# Mutations in a minibinder against a Planctomycetota four-helix bundle protein

The target was a four-helix bundle protein from unclassified Planctomycetota.

Target sequence: MSGTSYRDLEVWQSSMDLAVECYNLTKEIPQGENDALAGQLQRTAASIPATIAKGQAMQNPKEFFNHLSIANGSVAELETYLQIAERLDYIDSDHIKQLKQKAETIAASISRLQKPFADKIQQ

Starting binder sequence: DDELVELAEKFRKVIDAADNGEDAREVWAELFGDDADDDDDGTLSKAEYRIGYRMVENYLAAQ

Predicted structure:
């Protein structure tokens, strides 16, 4: 029983799944755009669970709250890249809808985790 | 620091209640009544409450 592991956070598990889906998505982006848009998608998607894990591992409520805020910013950044891919017709609209829904669920989960700490941490 | 001690105690009470078969969401709402008007998210898992408890406890012990 690890009790202290970010691996037990549902939001970390969900964001890991989203990151893998985003990596698979980059295979649908036309060659030539893979160097820019695909790279942005991959890096930002991976940063969400990595930032959550880093914040929890620091064993400090203020750092956890701050890292959750950063992760939420990365969710918004990811959604922006997904929207760009959709407007360029690189990715099917139904696939984008599914990924955006997962991203929205993750953002809500991040906010739920932040709530207990909000009054204690805001400077 | 007194506020973090209170937070740790609230986490522990929710964990204990969930272990006894009570509704963790109702216990959390009761403990955070004034602060929880916009925080009705009894959707945190028992594991997540334990992580929060341990993190605050470890931080306080390191002071």
């Amino acid at each position: 029983m690890s009790g202290t592991s970010y691996r037990d956070l549902e939001v970390w598990q969900s964001s890991m799944d989203l990151a893998v889906e985003c990596y698979n998505l980059t295979k649908e982006i036309p060659q030539g755009e893979n160097d820019a848009l695909a790279g942005q998608l991959q890096r930002t998607a991976a940063s969400i669970p990595a930032t959550i894990a880093k914040g929890q591992a620091m064993q400090n409520p203020k750092e956890f709250f701050n890292h959750l805020s950063i992760a939420n910013g990365s969710v918004a950044e990811l959604e922006t890249y997904l929207q760009i891919a959709e407007r360029l017709d690189y990715i099917d609209s139904d696939h984008i809808k599914q990924l955006k829904q997962k991203a929205e669920t993750i953002a809500a989960s991040i906010s739920r985790l932040q709530k207990p700490f909000a009054d204690k941490i805001q400077q | 620091d007194d506020e973090l001690v209170e937070l740790a105690e609230k986490f522990r009470k929710v964990i204990d209640a969930a272990d006894n078969g009570e509704d963790a969401r109702e216990v959390w709402a009761e403990l955070f009544g004034d602060d929880a008007d916009d925080d009705d998210d009894g959707t945190l898992s028992k594991a997540e409450y334990r992580i929060g408890y341990r993190m605050v406890e470890n931080y306080l012990a390191a002071q």

All structures and outcomes came from computed predictions of the interface, and none was measured.

## F11N+D41E

In the starting design, which served as the reference, binder Phe11 lay against target Pro116 and Phe117, and binder Asp41 against target Arg112. With both replaced, the modelled interaction got weaker, and the candidate was dropped. It had no reliable placement on the target, but a polar asparagine was probably a poor substitute for a ring between two nonpolar residues.

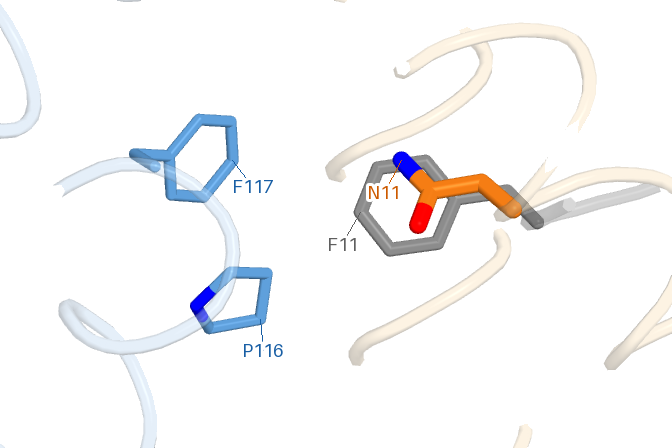
F11N is shown with target Pro116 and Phe117, with the old side chain in gray, the new one in orange and target residues in blue. The close-ups each come from a single predicted structure, whose polar contacts are dashed; only those that persist from model to model count as bonds in the text.

## D39I+E48M+M55F

Binder Asp39 grazed target Lys115. On binder helix 3, Glu48 contacted target Leu9 and Leu113 and hydrogen-bonded to the backbone of target Glu10, while Met55 met target Gln59, Asn60, Pro61, Phe64 and Phe117. By the model, this candidate was far less likely to bind, and it was discarded. Its position was uncertain. Losing the hydrogen bond or forcing a rigid ring into the methionine's site could each have contributed.

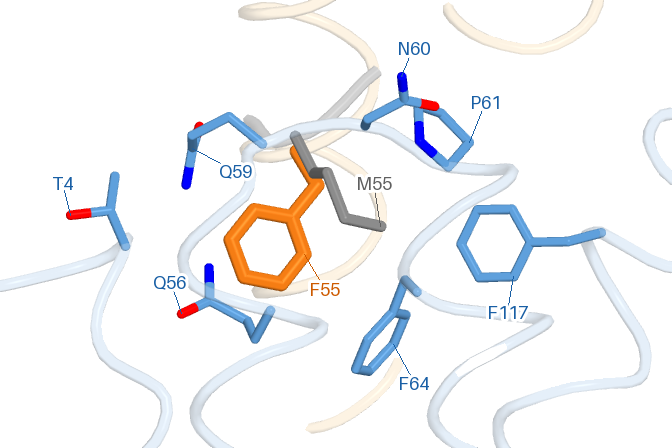
M55F is overlaid on the reference pose near target Gln59, Pro61, Phe64 and Phe117.

## E3D+D41Y+L44R+R54Y

Binder Glu3 touched target Lys120, and binder Arg54 touched target Thr4. In the binder's loop, Asp41 and Leu44 both met target Arg112, with the leucine also reaching target Leu113. The modelled interaction became much weaker, so the reference stood. No dependable complex emerged, though an arginine at position 44 may have traded nonpolar contact for repulsion from target Arg112.

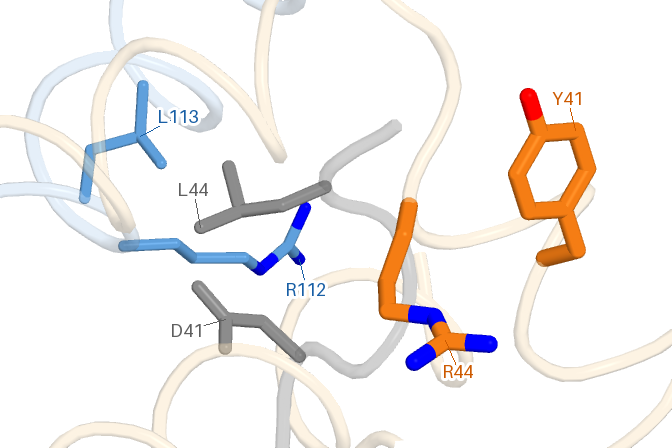
L44R and D41Y appear with target Arg112 and Leu113.

## F11M+D35K+T43D+A47L

Binder Phe11 rested on target Pro116 and Phe117. Binder Thr43 and Ala47 only brushed target Arg112 and Asp8, respectively, and binder Asp35 had no lasting contact. Predicted binding became far less likely, and the mutations were rejected. The new contacts could not be established, but removal of the Phe11 ring was again a plausible cause.

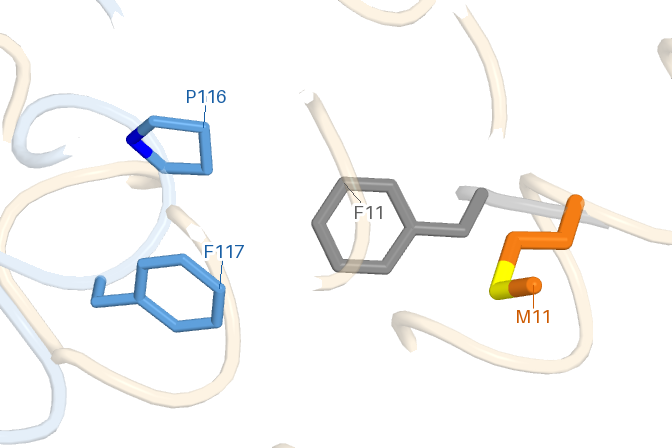
F11M is superimposed on the reference pose beside target Pro116 and Phe117.

## L4N+F11L+V56P+Y59Q

On binder helix 1, Leu4 skimmed target Lys120 and Phe11 covered target Pro116 and Phe117. On helix 3, Val56 lightly touched target Pro61 and Phe117, and Tyr59 lay against target Asn60 and Pro61. The candidate gave a much weaker modelled interaction and was set aside. Its placement was unresolved. Proline lacks the backbone hydrogen that a helix uses for bonding, so it may have distorted helix 3, compounding the loss of two aromatic side chains.

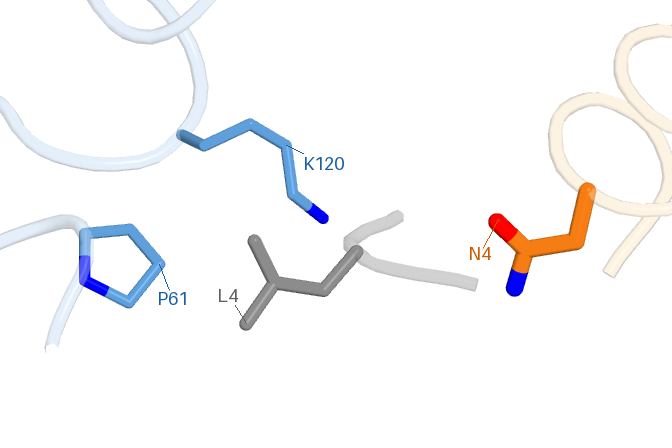
L4N is laid onto the reference pose with target Pro61 and Lys120.

## L4K+I51T

Binder Leu4 made marginal contact with target Lys120, whereas binder Ile51 sat among target Ser5, Asp8, Leu9 and Gln56. The model made this pair far less likely to bind, and the reference was retained. No trustworthy pose was obtained. Threonine may have been too polar beside target Leu9, and the new lysine may have been repelled by target Lys120.

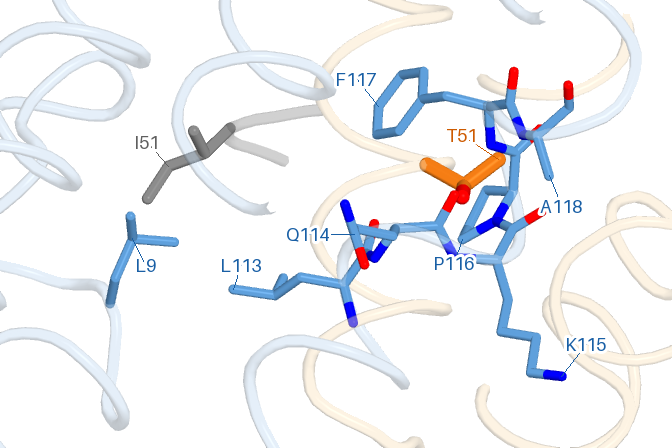
I51T is overlaid on the reference pose, with target Leu9, Leu113 and Phe117 among the residues drawn.

## E3Q+E48V+V56K

Binder Glu3 contacted target Lys120, and binder Val56 sat at the fringe of target Pro61 and Phe117. Binder Glu48 met target Leu9, Leu113 and the backbone of Glu10. The modelled interaction weakened sharply, and none of the mutations was kept. Although the candidate could not be placed reliably, the likely costs were a valine unable to make the side-chain hydrogen bond and a charged lysine beside a nonpolar patch.

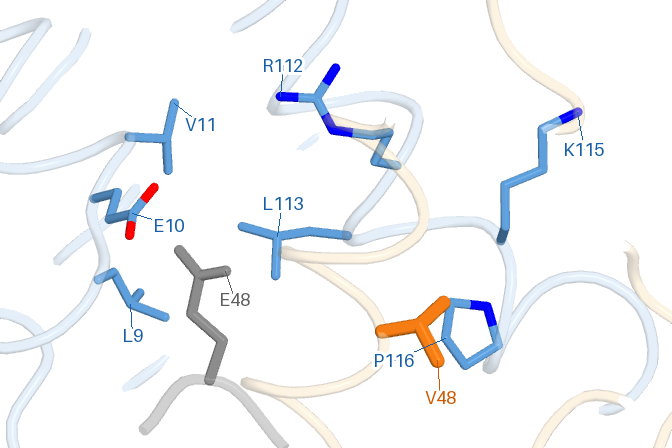
E48V is superimposed on the reference pose near target Leu9, Glu10 and Leu113.

## I51S+Y59E

Both mutations fell on binder helix 3, where Ile51 touched target Ser5, Asp8, Leu9 and Gln56, and Tyr59 touched target Asn60 and Pro61. The candidate was much less likely to bind, by the model, and was abandoned. Its orientation remained unclear. Serine and glutamate presumably offered too little of the nonpolar surface that this helix had presented to the target.

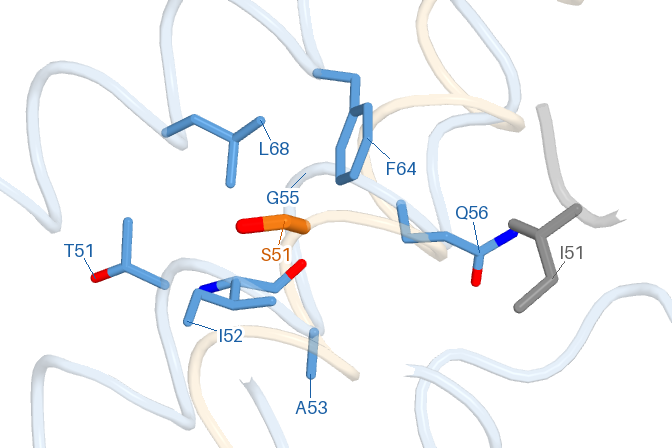
I51S is laid onto the reference pose, with target Gln56, Phe64 and Leu68 among the residues drawn.

## D35K+Y59Q

Binder Asp35 had no steady partner, while binder Tyr59 leaned on target Asn60 and Pro61. A much weaker modelled interaction resulted, leaving the reference unchanged. The complex was poorly defined. Because aromatic rings often stack well against proline, losing the tyrosine was the simpler explanation, although the charge reversal in the loop could not be excluded.

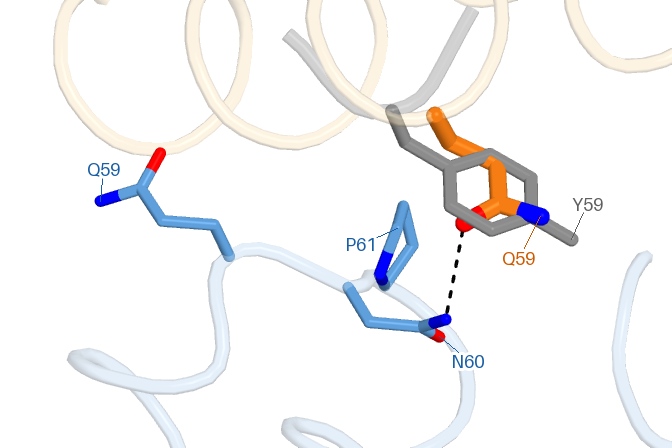
Y59Q is shown with target Gln59, Asn60 and Pro61.

## L7Q+F11E

Binder Leu7 and Phe11, a helical turn apart, jointly covered target Pro116 and Phe117, and the leucine also reached target Lys120. The predicted likelihood of binding fell steeply, and the candidate was rejected. It adopted no convincing pose. Polar and charged groups are costly to remove from water, which probably made both replacements unsuitable for this hydrophobic surface.

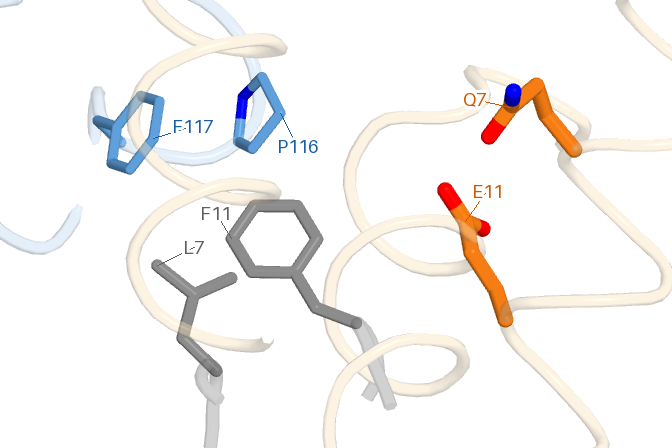
L7Q and F11E are overlaid on the reference pose beside target Pro116 and Phe117.

## E48D+R54D

Binder Glu48 touched target Leu9 and Leu113 and hydrogen-bonded to the backbone of target Glu10, close to that residue's like charge. Binder Arg54 rested against target Thr4. The modelled interaction got stronger, and this candidate became the reference.

Binder Asp48 lost target Leu113 but kept the leucine at target position 9, the hydrogen bond and the nearby like charge. Binder Asp54 formed a hydrogen bond to target Thr4. Elsewhere, binder Trp28 and Phe32 gained contact with target Arg112 and Pro116, respectively, and binder Asp34 formed a salt bridge with that arginine. The shorter side chains may have let the binder settle more closely, although neither mutation was tested alone.

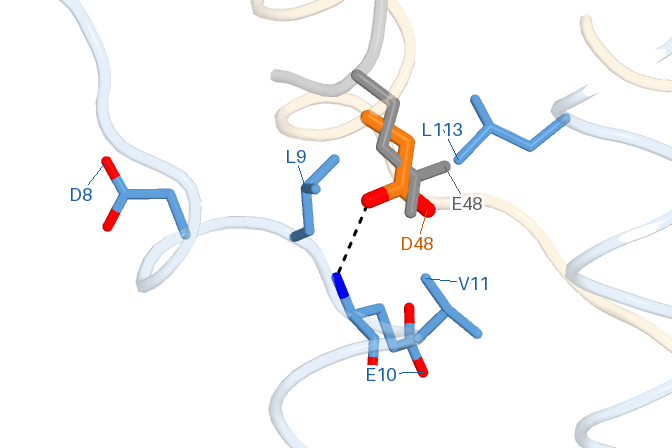
E48D appears with target Asp8, Leu9, Glu10 and Leu113.

## L4Y+L7G+Y59F

Binder Leu4 and Leu7 both touched target Lys120, and Leu7 also covered target Pro116 and Phe117. Binder Tyr59 met target Asn60 and Pro61. By the model, binding became far less likely, so the mutations were discarded. No reliable arrangement was found. Glycine removed a hydrophobic side chain and may have loosened helix 1, but its effect could not be separated from the other changes.

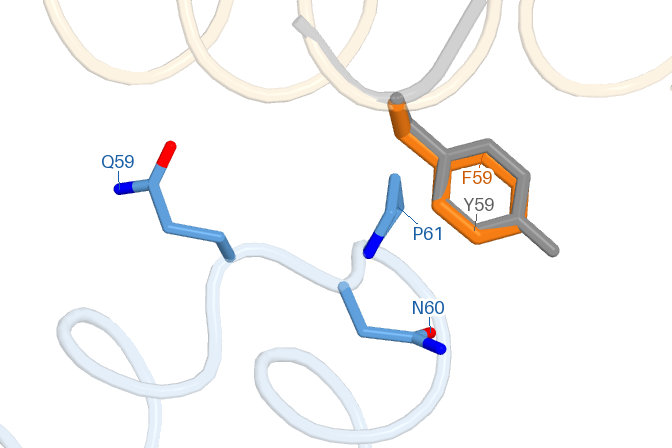
Y59F is shown beside target Gln59, Asn60 and Pro61.

## E3P+G42Y

Binder Glu3 only grazed target Lys120, and binder Gly42 made a backbone hydrogen bond to target Arg112. The modelled interaction was essentially unchanged, and the reference stayed. Binder Pro3 had no persistent contact, while Tyr42 lay across target Ala108, Ser109 and Arg112. The added surface may have been offset by loss of the hydrogen bond and of binder Ser45's contact with target Glu10.

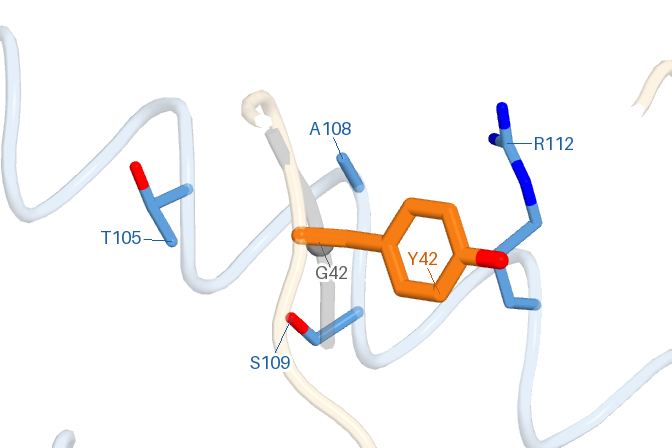
G42Y appears with target Thr105, Ala108, Ser109 and Arg112.

## E3D+F32R

Binder Glu3 brushed target Lys120, and Phe32, on binder helix 2, sat against target Pro116. The candidate was less likely to bind in the model and was not kept. Binder Asp3 did contact target Lys120, but Arg32 only skimmed target Lys115 and Pro116. Binder Trp28 and Asp34 lost their interactions with target Arg112, and binder Thr43 lost a backbone hydrogen bond to target Ser109. The phenylalanine had perhaps helped hold this region in place.

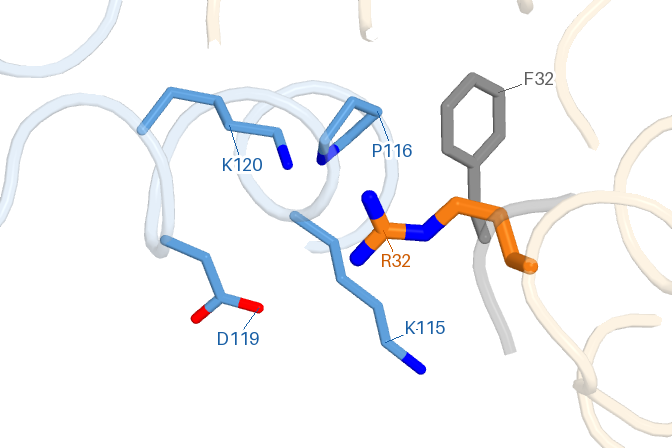
F32R is shown with target Lys115, Pro116, Asp119 and Lys120, with the old binder laid onto the new pose.

## K10E+G42Y+I51V

Binder Lys10 had no stable contact, binder Gly42 hydrogen-bonded through its backbone to target Arg112, and binder Ile51 met target Asp8, Leu9 and Gln56. Together the mutations strengthened the modelled interaction, and all were carried into the new reference.

Binder Glu10 formed a salt bridge with target Lys120, Tyr42 lay on target Thr105 and Ser109, and Val51 kept the isoleucine's partners. Binder Phe32 and Asp54 gained packing against target Lys115 and Thr4, respectively. Binder Thr43 lost its hydrogen bond to target Ser109, and Ala47 lost contact with target Asp8. The new charge pair was a plausible contributor, though it was not isolated.

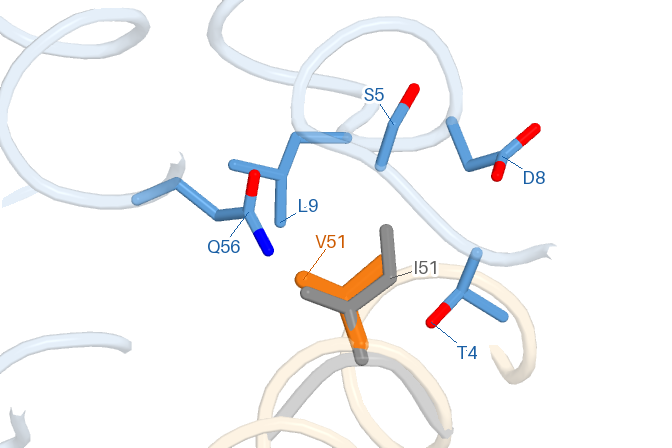
I51V is drawn among target Thr4, Ser5, Asp8, Leu9 and Gln56.

## Y42G+D54N

Binder Tyr42 touched target Thr105 and Ser109, while binder Asp54 touched target Met1 and hydrogen-bonded to target Thr4. The model left this candidate about as likely to bind as the reference, which was retained. Binder Gly42 and Thr43 recovered backbone hydrogen bonds to target Arg112 and Ser109, respectively. Binder Asn54 bonded to the backbone of target Gly3, which Val51 now also touched, and binder Phe32 lost target Lys115. Packing and hydrogen bonding appeared to trade roughly evenly.

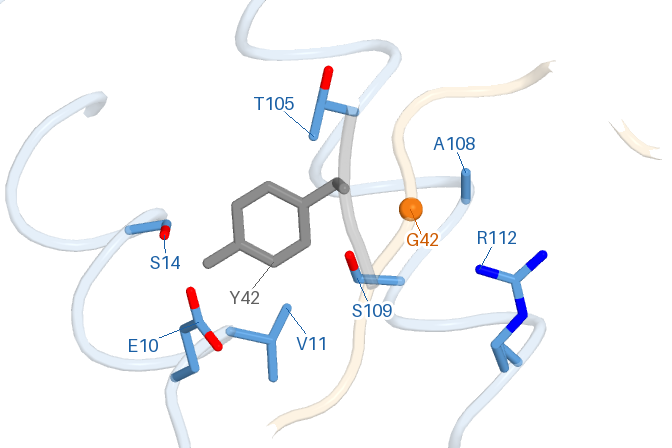
Y42G is shown with target Thr105, Ala108, Ser109 and Arg112.

## G33V+A36L+D39I+V51A

Binder loop residues Gly33, Ala36 and Asp39 lightly touched target Lys115, Arg112 and Thr105, respectively. Binder Val51 met target Asp8, Leu9 and Gln56. The modelled interaction got much weaker, and the candidate was dropped. None of the new loop residues held a contact, and Ala51 reached only target Leu9. Binder Met55 exchanged target Phe117 for Gln56, Asn60 and Pro61, and binder Phe32 lost target Lys115. Alanine was probably too small for its site, and the altered loop may have added to the cost.

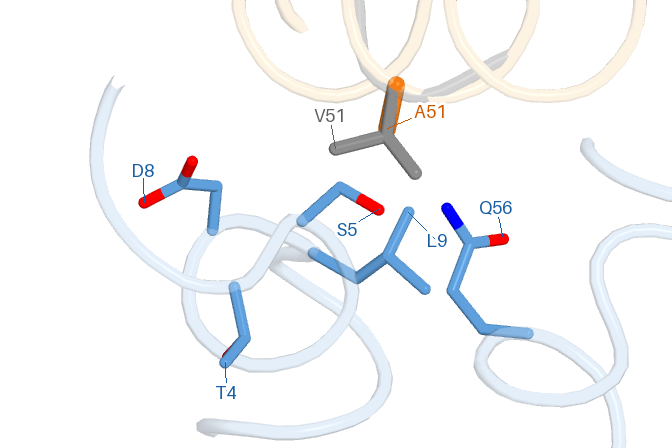
V51A appears with target Thr4, Ser5, Asp8, Leu9 and Gln56.

## E3P+L4F+T43F+G52L

Binder Glu3 made only glancing contact with target Lys120, as did Leu4 with target Pro61 and Ile121, and Thr43 with target Arg112. Binder Gly52 had no steady partner. This candidate was more likely to bind, by the model, and replaced the reference.

Binder Leu52 reached target Phe64, Leu113 and Phe117, and binder Phe4 met target Pro61, Lys120 and Ile121. Binder Pro3 and Phe43 rested against target Lys120 and Arg112, respectively. Binder Val51 gained target Ser5 and Val56 gained target Phe117, while Phe32 lost target Lys115. Fuller coverage of nonpolar surface probably explained the gain, although no single mutation could be credited.

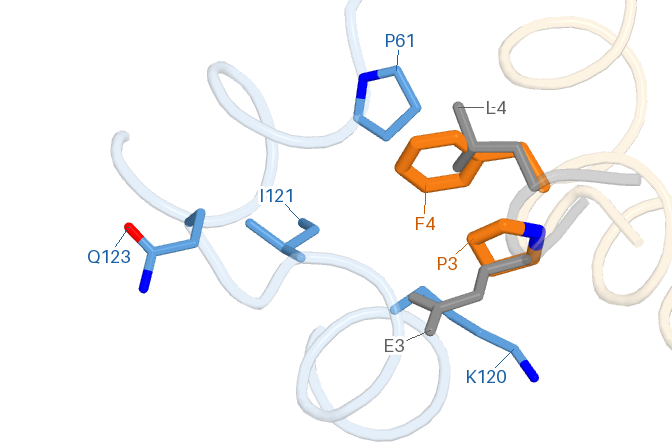
L4F and E3P are shown with target Pro61, Lys120, Ile121 and Gln123.

## E3P+L4F+K10E+G42Y+T43F+E48D+I51V+G52L+R54D

The best design carried these mutations. Its interface was confidently predicted, and its modelled interaction was much stronger than that of the starting design.

Final binder sequence: DDPFVELAEEFRKVIDAADNGEDAREVWAELFGDDADDDDDYFLSKADYRVLYDMVENYLAAQ

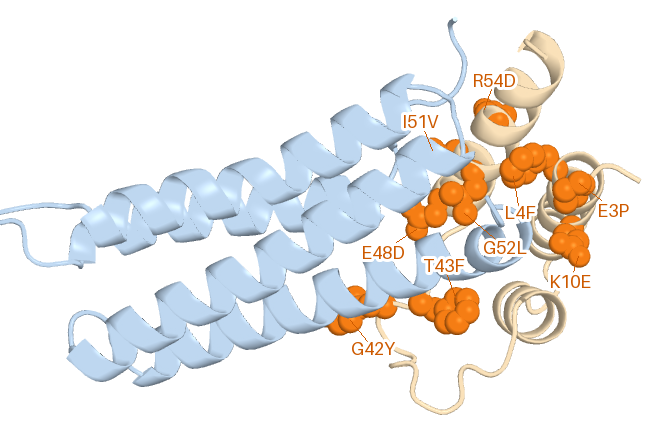
The whole final complex is shown with the target in pale blue, the binder in pale orange and side chains that differ from the start as orange spheres.

## What the predictions favored

The predictions favored hydrophobic coverage of target Pro61, Phe64, Leu113, Pro116 and Phe117. The binder supplied it with aromatic rings at positions 4, 11, 28, 32 and 59, leucines at 7, 44 and 52, methionine at 55 and valine at 56. Binder position 51, beside target Leu9, suited a branched nonpolar residue such as valine or isoleucine.

Around this core, the favored design paired binder Glu6 and Glu10 with target Lys120. Short polar side chains provided hydrogen bonds, from binder Ser45 and Asp48 to target Glu10, from Asp54 to target Thr4 and from Asn58 to target Gln59. Binder position 42 appeared to accept either glycine or tyrosine.

The predictions disfavored candidates that removed the ring at binder position 11 or 32, replaced Tyr59, put polar or very small residues at 7 or 51, or made 48 nonpolar. The same held for positive charge at 4, 44 or 56 and for proline within helix 3. Because every candidate combined mutations, these preferences for individual positions remained inferences.